# Substitutions in an antibody Fv against a putative aspartyl protease

The target is a putative aspartyl protease from Bacteroidota, or possibly one domain of it: MKITLVPIQTLNIENDGFHLMTKGLINGIEASFLIDTGASRTVFDQTVIRKFINDQEFEENEKLSTGLGTNSMPSQVAHIDYITLGELTITDYTAIVIDLTHVHQSYQQLNLPDINCVLGGDILKKYKAVINYKTKSMKLYY

The starting antibody Fv is: VH: QVQLVQSGAEVKKPGASVKVSCKASGYTFDPYYMHWVRQAPGQGLEWMGYIVPKPNVKKYNEKFKGKATMTSDTSASTAYMELSSLRSDDTAVYYCARADRAGPYVLLYWGQGTTVTVSS VL: DIVMTQSPSTLSASVGDRVTITCKASQSVSNYLAWYQQKPGKAPKLLISDASSLQSGVPSRFSGSGSGTEFTLTISSLQPDDFATYFCQQRRSRPVTFGQGTKLEIK

Predicted starting complex, target first:
């Protein structure tokens, strides 16, 4: 079993709140990931995902299920050739794509970096993520 | 100074195979999309597919599945394309091309081309 | 497959002329279109990406426009170095496809 350490950055938001961000690659292109242990799935931002993929890599919206929340936030599914986090490479990843405009607007108002992806529990659990606030790093096992 | 240097011209008989190489320098080879594009004499350009050397992801234009096999050697920073069961209509110039970092299909860097001639 | 059709197939022009080359897609490709220049015996050279974004080092006399199904490449004042074959390429979906080419010849 191999280990990779990825640096994390603490982003100050309103009223002493914090978000955790890391950097990686989506299809070989640099991307910013918001680390969210409260999210069950990793999601990609609809507004920027075409930087990383073409339209054929979107699956049609045939799986609107009651398990993905309300119909007020439509979702799509997209194929990602690979995601790189440190030394870890995740191949043939099926991503949920949603509109993250509200996150972008909030981050811009706070002069914070753009976010391309929300890294959720499916990846964090699979690779046994250990988030270390003291060392400002995330360890992934693979 | 990104460079893609391809192997030399090949003359083959029908039924043979050929393996074209594309050696990359001036960048980190592994994470970038390497495309193969062919151009038959007097014709336009035809996309054959791509390989990402690490993690070895491949996509072929359906037209070339079974004809072309793309591989790479990351320790040598070299991509390969093998064409099998050559026919006269496989006569073409074959290019490798690396995608731009702005997107996986924007072909910014090109090899000089390898002429493959198939004749009896 | 998305078919890319260029017009004209051959264009004769003189140095100093303004020339326009058209590329039509069989279905919408949004702005996911590139233009390449190719001289005899040479590899193609990227001129324009995303319909209108000029690549670094490409002279400003080259410009691209269009979206959806119709695109144009314009050379505002033709120079001797511009006599070549030009190809459009869509990248909206696999297989990525090229136009058949437009040969720009000196008159």
């Amino acid at each position: 079993m191999k280990i990779t350490l990825v640096p994390i950055q603490t982003l100050n938001i309103e009223n002493d709140g914090f978000h955790l961000m890391t950097k990686g690659l989506i299809n070989g292109i640099e991307a910013s990931f918001l680390i969210d242990t409260g999210a069950s799935r990793t999601v990609f931002d609809q507004t920027v995902i075409r930087k990383f993929i073409n339209d054929q890599e979107f699956e049609e919206n045939e799986k609107l299920s009651t398990g993905l929340g309300t119909n007020s936030m439509p979702s799509q599914v997209a194929h990602i050739d690979y995601i790189t986090l440190g030394e870890l490479t995740i191949t043939d990843y099926t991503a949920i794509v949603i509109d993250l405009t509200h996150v972008h607007q909030s981050y811009q108002q706070l002069n914070l970096p753009d976010i391309n992806c929300v890294l959720g529990g499916d990846i964090l659990k699979k690779y046994k993520a250990v988030i270390n606030y003291k060392t400002k790093s995330m360890k992934l096992y693979y | 100074q990104v460079q893609l240097v391809q192997s030399g011209a090949e003359v083959k008989k029908p039924g043979a195979s050929v393996k074209v190489s594309c050696k990359a320098s001036g960048y980190t080879f592994d994470p970038y999309y390497m495309h193969w594009v062919r151009q038959a004499p007097g014709q336009g350009l035809e996309w054959m597919g791509y390989i990402v050397p690490k993690p070895n992801v491949k996509k072929y234009n359906e037209k070339f599945k079974g004809k072309a096999t793309m591989t790479s050697d990351t320790s040598a920073s070299t991509a390969y394309m093998e064409l099998s069961s050559l026919r006269s209509d496989d006569t073409a110039v074959y290019y490798c091309a690396r995608a731009d970092r702005a997107g996986p299909y924007v072909l910014l860097y090109w090899g000089q081309g390898t002429t493959v001639t198939v004749s009896s | 497959d998305i078919v890319m059709t260029q017009s004209p197939s051959t264009l004769s022009a003189s140095v100093g002329d303004r020339v326009t080359i058209t590329c039509k897609a069989s279905q919408s490709v949004s702005n996911y279109l590139a233009w390449y220049q190719q001289k005899p015996g040479k590899a193609p050279k990227l001129l324009i990406s995303d319909a209108s974004s000029l690549q670094s080092g490409v002279p400003s006399r080259f410009s691209g426009s269009g979206s959806g199904t119709e695109f144009t490449l314009t050379i505002s004042s033709l120079q001797p170095d511009d006599f070549a074959t030009y190809f459009c390429q869509q990248r909206r979906s696999r297989p990525v496809t090229f136009g058949q080419g437009t040969k720009l010849e000196i008159k």

Numbering runs sequentially along each chain, without an antibody numbering scheme. Structures and binding outcomes alike are computed rather than measured.

The site on the target combines strand residues, including Ile29, Tyr82, Thr84 and Thr89, with polar loops carrying Asp81 and the acidic stretch from Asn54 to Glu57. Initially, heavy-chain CDR-H1 and CDR-H2 gather around target Asp81 and Tyr82, while CDR-H3 and light-chain CDR-L3 meet the acidic stretch. Each step alters the best design so far, called the working design.

## Step 1: light-chain Y32F/R94V

The binder with Y32F/R94V is predicted to underperform the starting design. Light-chain Arg94 forms a salt bridge with target Glu57, whereas light-chain Tyr32 only grazes target Arg50 and Asp55. The variant has no reliable pose. Losing a positive charge beside an acidic loop is a plausible cost, though neither substitution is tested alone.

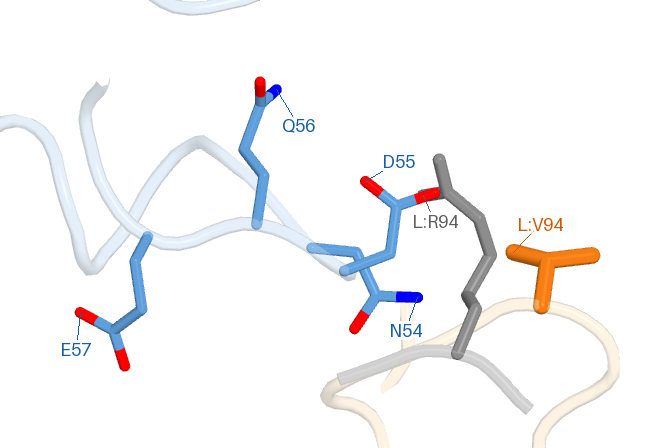
Light-chain R94V, with the old side chain gray, the new one orange and target Asn54 through Glu57 blue. The close-ups each come from a single predicted structure, whose polar contacts are dashed; the text follows the consensus of the predictions, so the two can differ.

## Step 2: heavy-chain P55L/G103I

Comparing P55L/G103I with the working design gives the latter a large predicted advantage. Heavy-chain Pro55 rests against target Tyr82, Thr89 and Thr91, and heavy-chain Gly103 brushes target Ile29 and Lys51. The variant cannot be placed with confidence. Proline and glycine have unusual backbone preferences, so either replacement could reshape its loop.

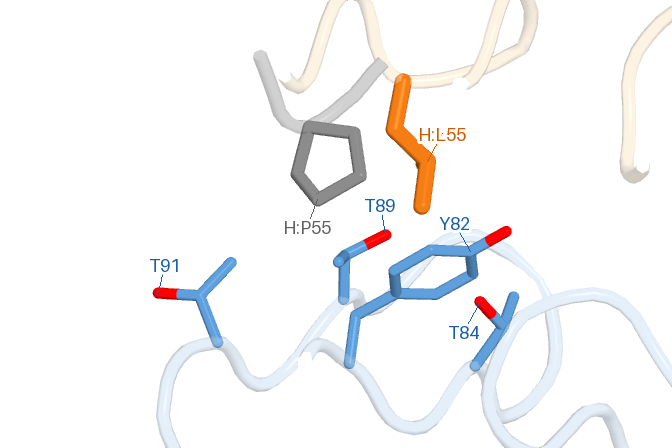
Heavy-chain P55L with target Tyr82, Thr84, Thr89 and Thr91.

## Step 3: heavy-chain A102Y/light-chain R91Y

With these substitutions, the modelled association seems to deteriorate. Heavy-chain Ala102 has only marginal contact with target Ile29, as does light-chain Arg91 with target Asn54. No dependable pose emerges, so the contacts leave the loss unexplained.

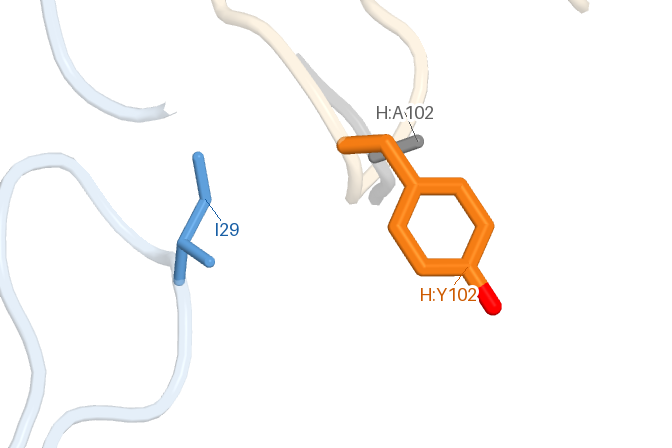
Heavy-chain A102Y with target Ile29.

## Step 4: heavy-chain A102Y

The binder bearing A102Y alone also underperforms in the prediction, again without a trustworthy pose. The light-chain substitution is therefore unnecessary for a loss. CDR-H3, with its present sequence, may not accommodate a large ring where alanine skims target Ile29.

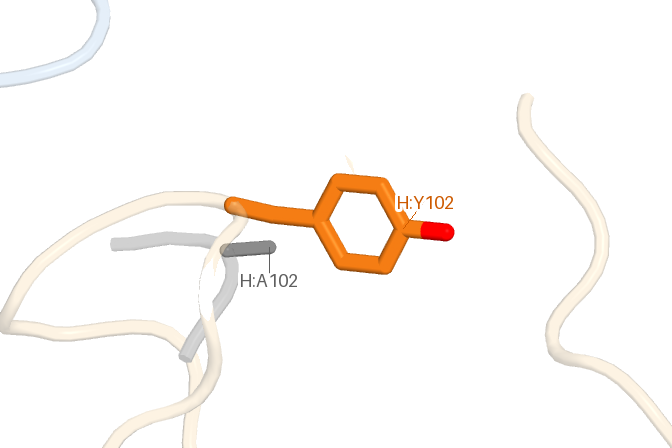
Heavy-chain A102Y, with no target residue near enough to draw.

## Step 5: heavy-chain P31Y

The binder with P31Y is predicted to outbind the working design and replaces it. This CDR-H1 position keeps its backbone hydrogen bond to target Tyr82, and the new side chain lies against target Tyr82 and Thr84. The ring probably helps by covering strand surface beyond proline's reach.

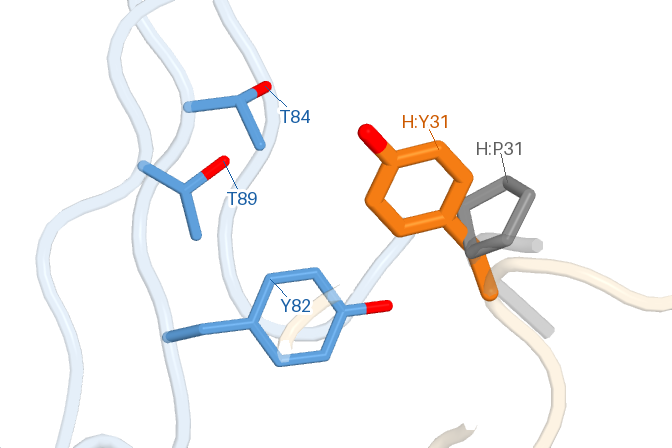
Heavy-chain P31Y with target Tyr82, Thr84 and Thr89.

## Step 6: heavy-chain Y33F/light-chain R91Y

Between this pair and the working design, computed binding strongly favors the working design. There, heavy-chain Tyr33 hydrogen-bonds to target Asp81, and light-chain Arg91 makes a backbone hydrogen bond with target Asn54. The variant's placement is uncertain. Phenylalanine lacks the hydroxyl that engages the carboxylate, a likely penalty, although R91Y may contribute.

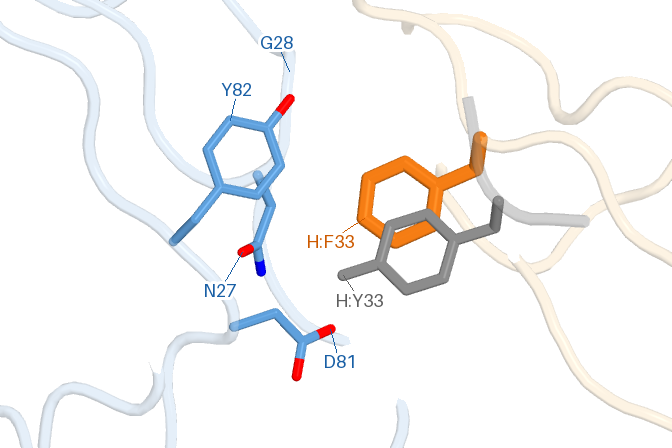
Heavy-chain Y33F with target Asn27, Gly28, Asp81 and Tyr82.

## Step 7: heavy-chain Y31E/P55W

With Y31E/P55W, the predicted association deteriorates sharply. Both original residues lean on target Tyr82, and no convincing pose survives their replacement. Glutamate may cover this surface poorly, and tryptophan may be too bulky for the space proline fills.

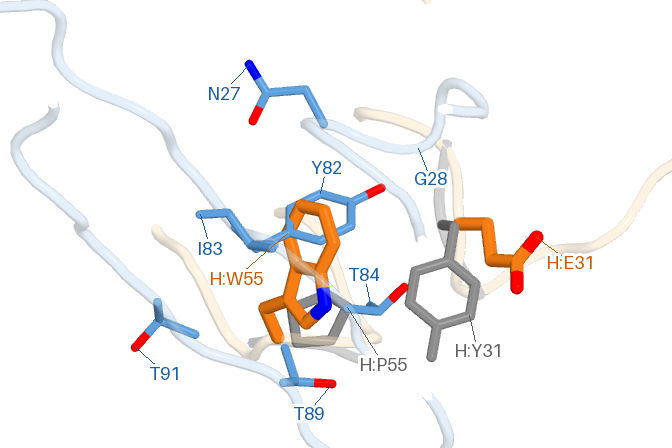
Heavy-chain Y31E/P55W laid onto the earlier design's pose, with target residues including Tyr82, Thr84 and Thr89.

## Step 8: heavy-chain R101L/G103R

The binder bearing R101L/G103R falls far short of the working design in the calculation. Heavy-chain Arg101 scarcely reaches target Ile29, and heavy-chain Gly103 now has no persistent partner. Such sparse contacts do not explain the loss, and the variant offers no reliable pose to inspect.

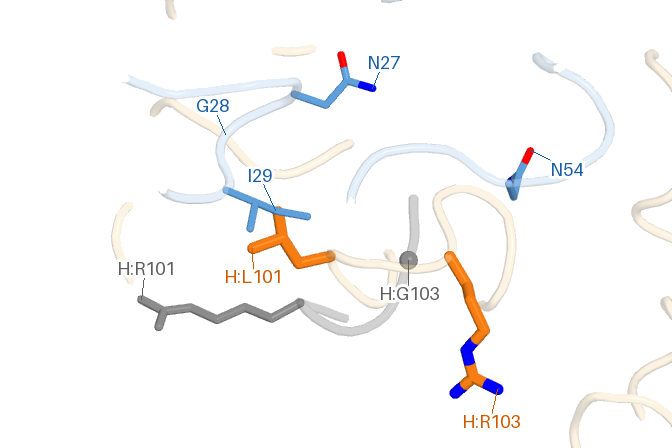
Heavy-chain R101L/G103R with target Asn27, Gly28, Ile29 and Asn54.

## Step 9: heavy-chain Y31L/Y33L

The binder with Y31L/Y33L is expected to underperform the working design by a wide margin. The tyrosines cover target Asp81, Tyr82 and Thr84, whereas the leucines cannot be confidently located. Leucine is hydrophobic but supplies neither a flat ring nor a hydroxyl, and either omission could matter.

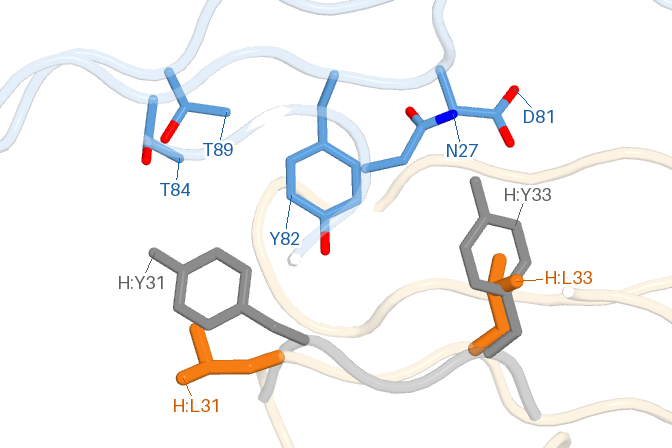
Heavy-chain Y31L/Y33L laid onto the earlier design's pose, with target residues including Asp81, Tyr82 and Thr84.

## Step 10: heavy-chain R101K/G103K

Against the working design, R101K/G103K has the predicted advantage, and both substitutions are carried forward. Heavy-chain Lys101 exchanges arginine's glancing contact with target Ile29 for a hydrogen bond to the backbone of target Gly28. Heavy-chain Lys103 just reaches target Asn54. The new bond may help, but neither lysine can take sole credit. Glycine is evidently dispensable at heavy-chain position 103, so its removal alone is a poor explanation for steps 2 and 8.

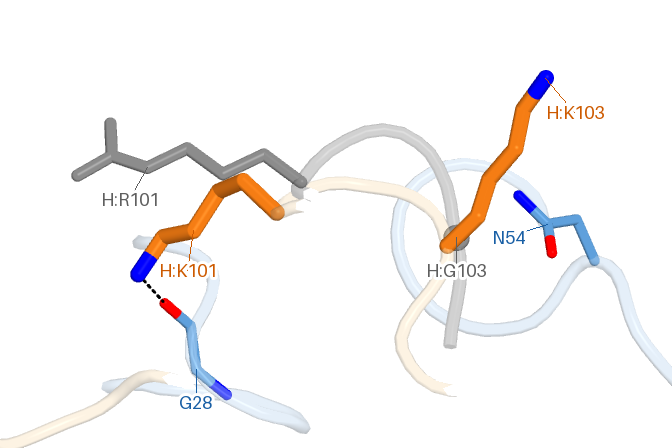
Heavy-chain R101K/G103K with target Gly28 and Asn54.

## Step 11: heavy-chain Y105V/light-chain R91Y

With this pair, the modelled association seems to hold, and the working design stays unchanged. Heavy-chain position 105 trades a hydrogen bond to target Asp81 for packing against target Asp55, while light-chain position 91 shifts from target Asp55 to Asn54. Light-chain Arg94 gains a backbone hydrogen bond with target Asp55, but light-chain Arg92 approaches the similarly charged target Arg50. Gains and losses may cancel.

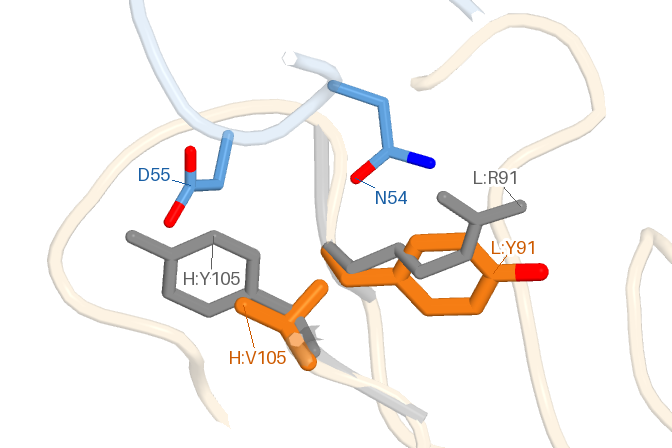
Heavy-chain Y105V/light-chain R91Y with target Asn54 and Asp55, the old binder laid onto the new pose.

## Step 12: heavy-chain A99G/A102Y

The binder bearing A99G/A102Y far outperforms the working design in the prediction and takes its place. Heavy-chain position 102 gives up a backbone hydrogen bond to target Asn54 and settles its new ring against hydrophobic target Ile29. Heavy-chain position 99 makes no lasting contact before or after.

The same tyrosine is unfavorable in step 4, so context matters. Glycine may let CDR-H3 bend to seat the ring, but the substitutions retained in steps 5 and 10 could also be responsible.

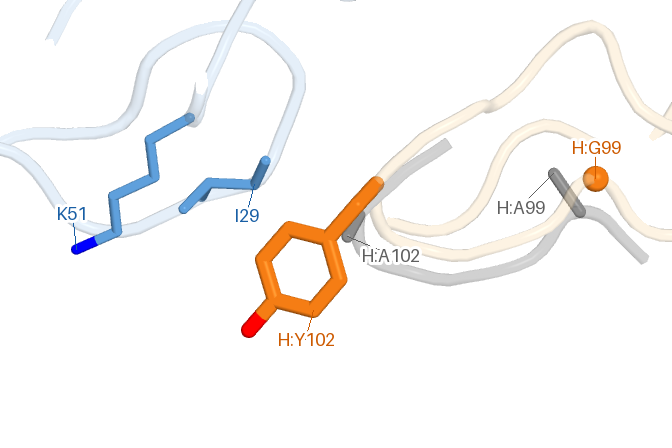
Heavy-chain A99G/A102Y with target Ile29 and Lys51.

## Step 13: heavy-chain V52T/light-chain R94H

The binder with these substitutions is predicted to be much weaker than the working design. Heavy-chain Thr52 preserves valine's packing against target Tyr82. Light-chain position 94 loses its salt bridge, by now with target Asp55, and the histidine merely grazes target Asp81. Light-chain Arg91 takes over that bridge but loses its hydrogen bond to target Asn54, and heavy-chain Tyr31 loses its bond to target Tyr82. Largely neutral histidine may unsettle this network, although threonine's polarity could also be costly.

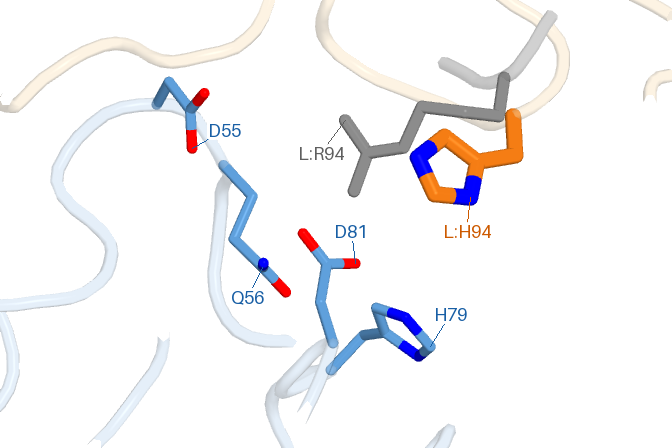
Light-chain R94H with target Asp55, Gln56, His79 and Asp81.

## Step 14: heavy-chain K58T/Y102I

Set against K58T/Y102I, the working design keeps the computed advantage. Heavy-chain position 58 has no stable target contact in either form. Heavy-chain Ile102 abandons tyrosine's packing against target Ile29 and only skims target Lys51 and Asn54. The backbone bond from heavy-chain Tyr31 to target Tyr82 also disappears. The shorter, branched isoleucine is the likelier cause, though it is not tested separately.

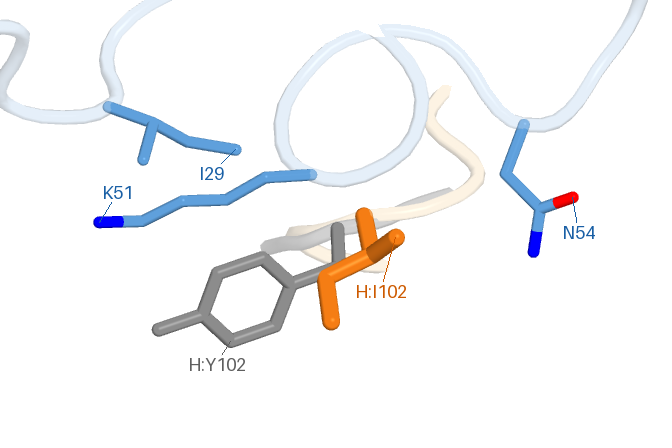
Heavy-chain Y102I with target Ile29, Lys51 and Asn54.

## Step 15: heavy-chain Y33H/light-chain S30R

With this pair, the predicted association deteriorates greatly. Heavy-chain His33 still hydrogen-bonds to target Asp81 but loses tyrosine's packing against that residue and target Tyr82. Light-chain Arg30 forfeits serine's hydrogen bond to target Glu57 and hardly meets target Asp55. Light-chain Arg94 leaves target Asp55 for His79, and light-chain Arg91 loses its bond to target Asn54. Keeping the hydrogen bond to target Asp81 apparently cannot offset these changes.

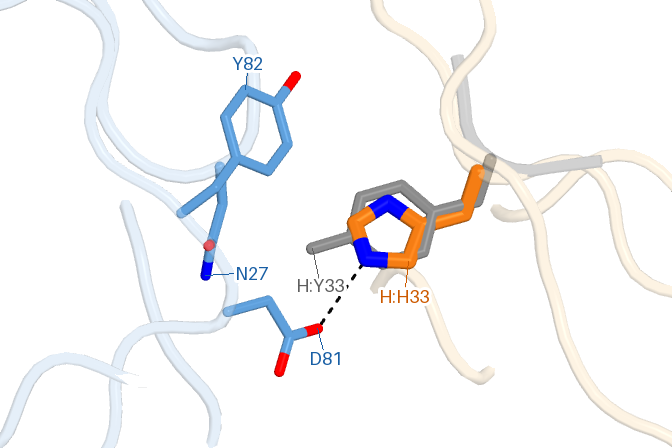
Heavy-chain Y33H with target Asn27, Asp81 and Tyr82.

## Step 16: heavy-chain Y33R

The binder bearing Y33R is computed to perform far below the working design. Arginine could in principle pair with target Asp81, yet no credible pose results. This single substitution suggests that complementary charge cannot replace tyrosine's combination of a hydrogen bond and ring packing against target Asp81 and Tyr82.

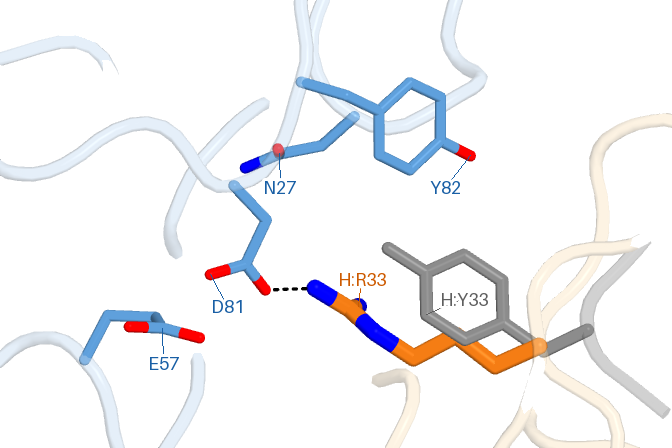
Heavy-chain Y33R with target Asn27, Glu57, Asp81 and Tyr82.

## The resulting design

The best design comes from step 12 and carries heavy-chain P31Y/A99G/R101K/A102Y/G103K with an unchanged light chain: VH: QVQLVQSGAEVKKPGASVKVSCKASGYTFDYYYMHWVRQAPGQGLEWMGYIVPKPNVKKYNEKFKGKATMTSDTSASTAYMELSSLRSDDTAVYYCARGDKYKPYVLLYWGQGTTVTVSS VL: DIVMTQSPSTLSASVGDRVTITCKASQSVSNYLAWYQQKPGKAPKLLISDASSLQSGVPSRFSGSGSGTEFTLTISSLQPDDFATYFCQQRRSRPVTFGQGTKLEIK

It is predicted to bind far better than the start, with a confidently modelled interface.

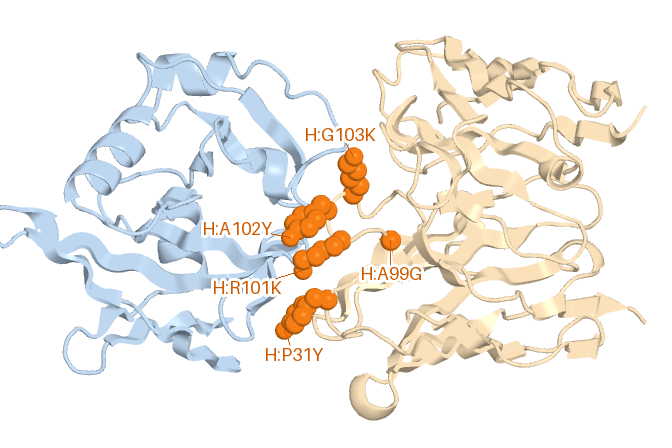
The whole complex, with the target pale blue, the binder pale orange and the substituted side chains as orange spheres.

## What the target wants from a binder

The predictions favor tyrosines at heavy-chain positions 31 and 33 around target Asp81 and Tyr82, with compact, nonpolar heavy-chain Val52 and Pro55 alongside. Heavy-chain Tyr105 also bonds to target Asp81, but appears replaceable by valine when light-chain R91Y accompanies it. Target Ile29 suits a tyrosine at heavy-chain position 102, a benefit seen only with heavy-chain Tyr31, Gly99, Lys101 and Lys103 present. At the acidic loop, the models favor light-chain Arg94 for a salt bridge, supported by hydrogen bonds from light-chain Ser30 and Arg91.

The predictions argue most directly against replacing heavy-chain Tyr33. On the evidence of paired substitutions, they also disfavor enlarging heavy-chain Pro55 or removing the charge at light-chain position 94. Adding arginine near an acidic residue is disfavored where it sacrifices existing packing or hydrogen bonds.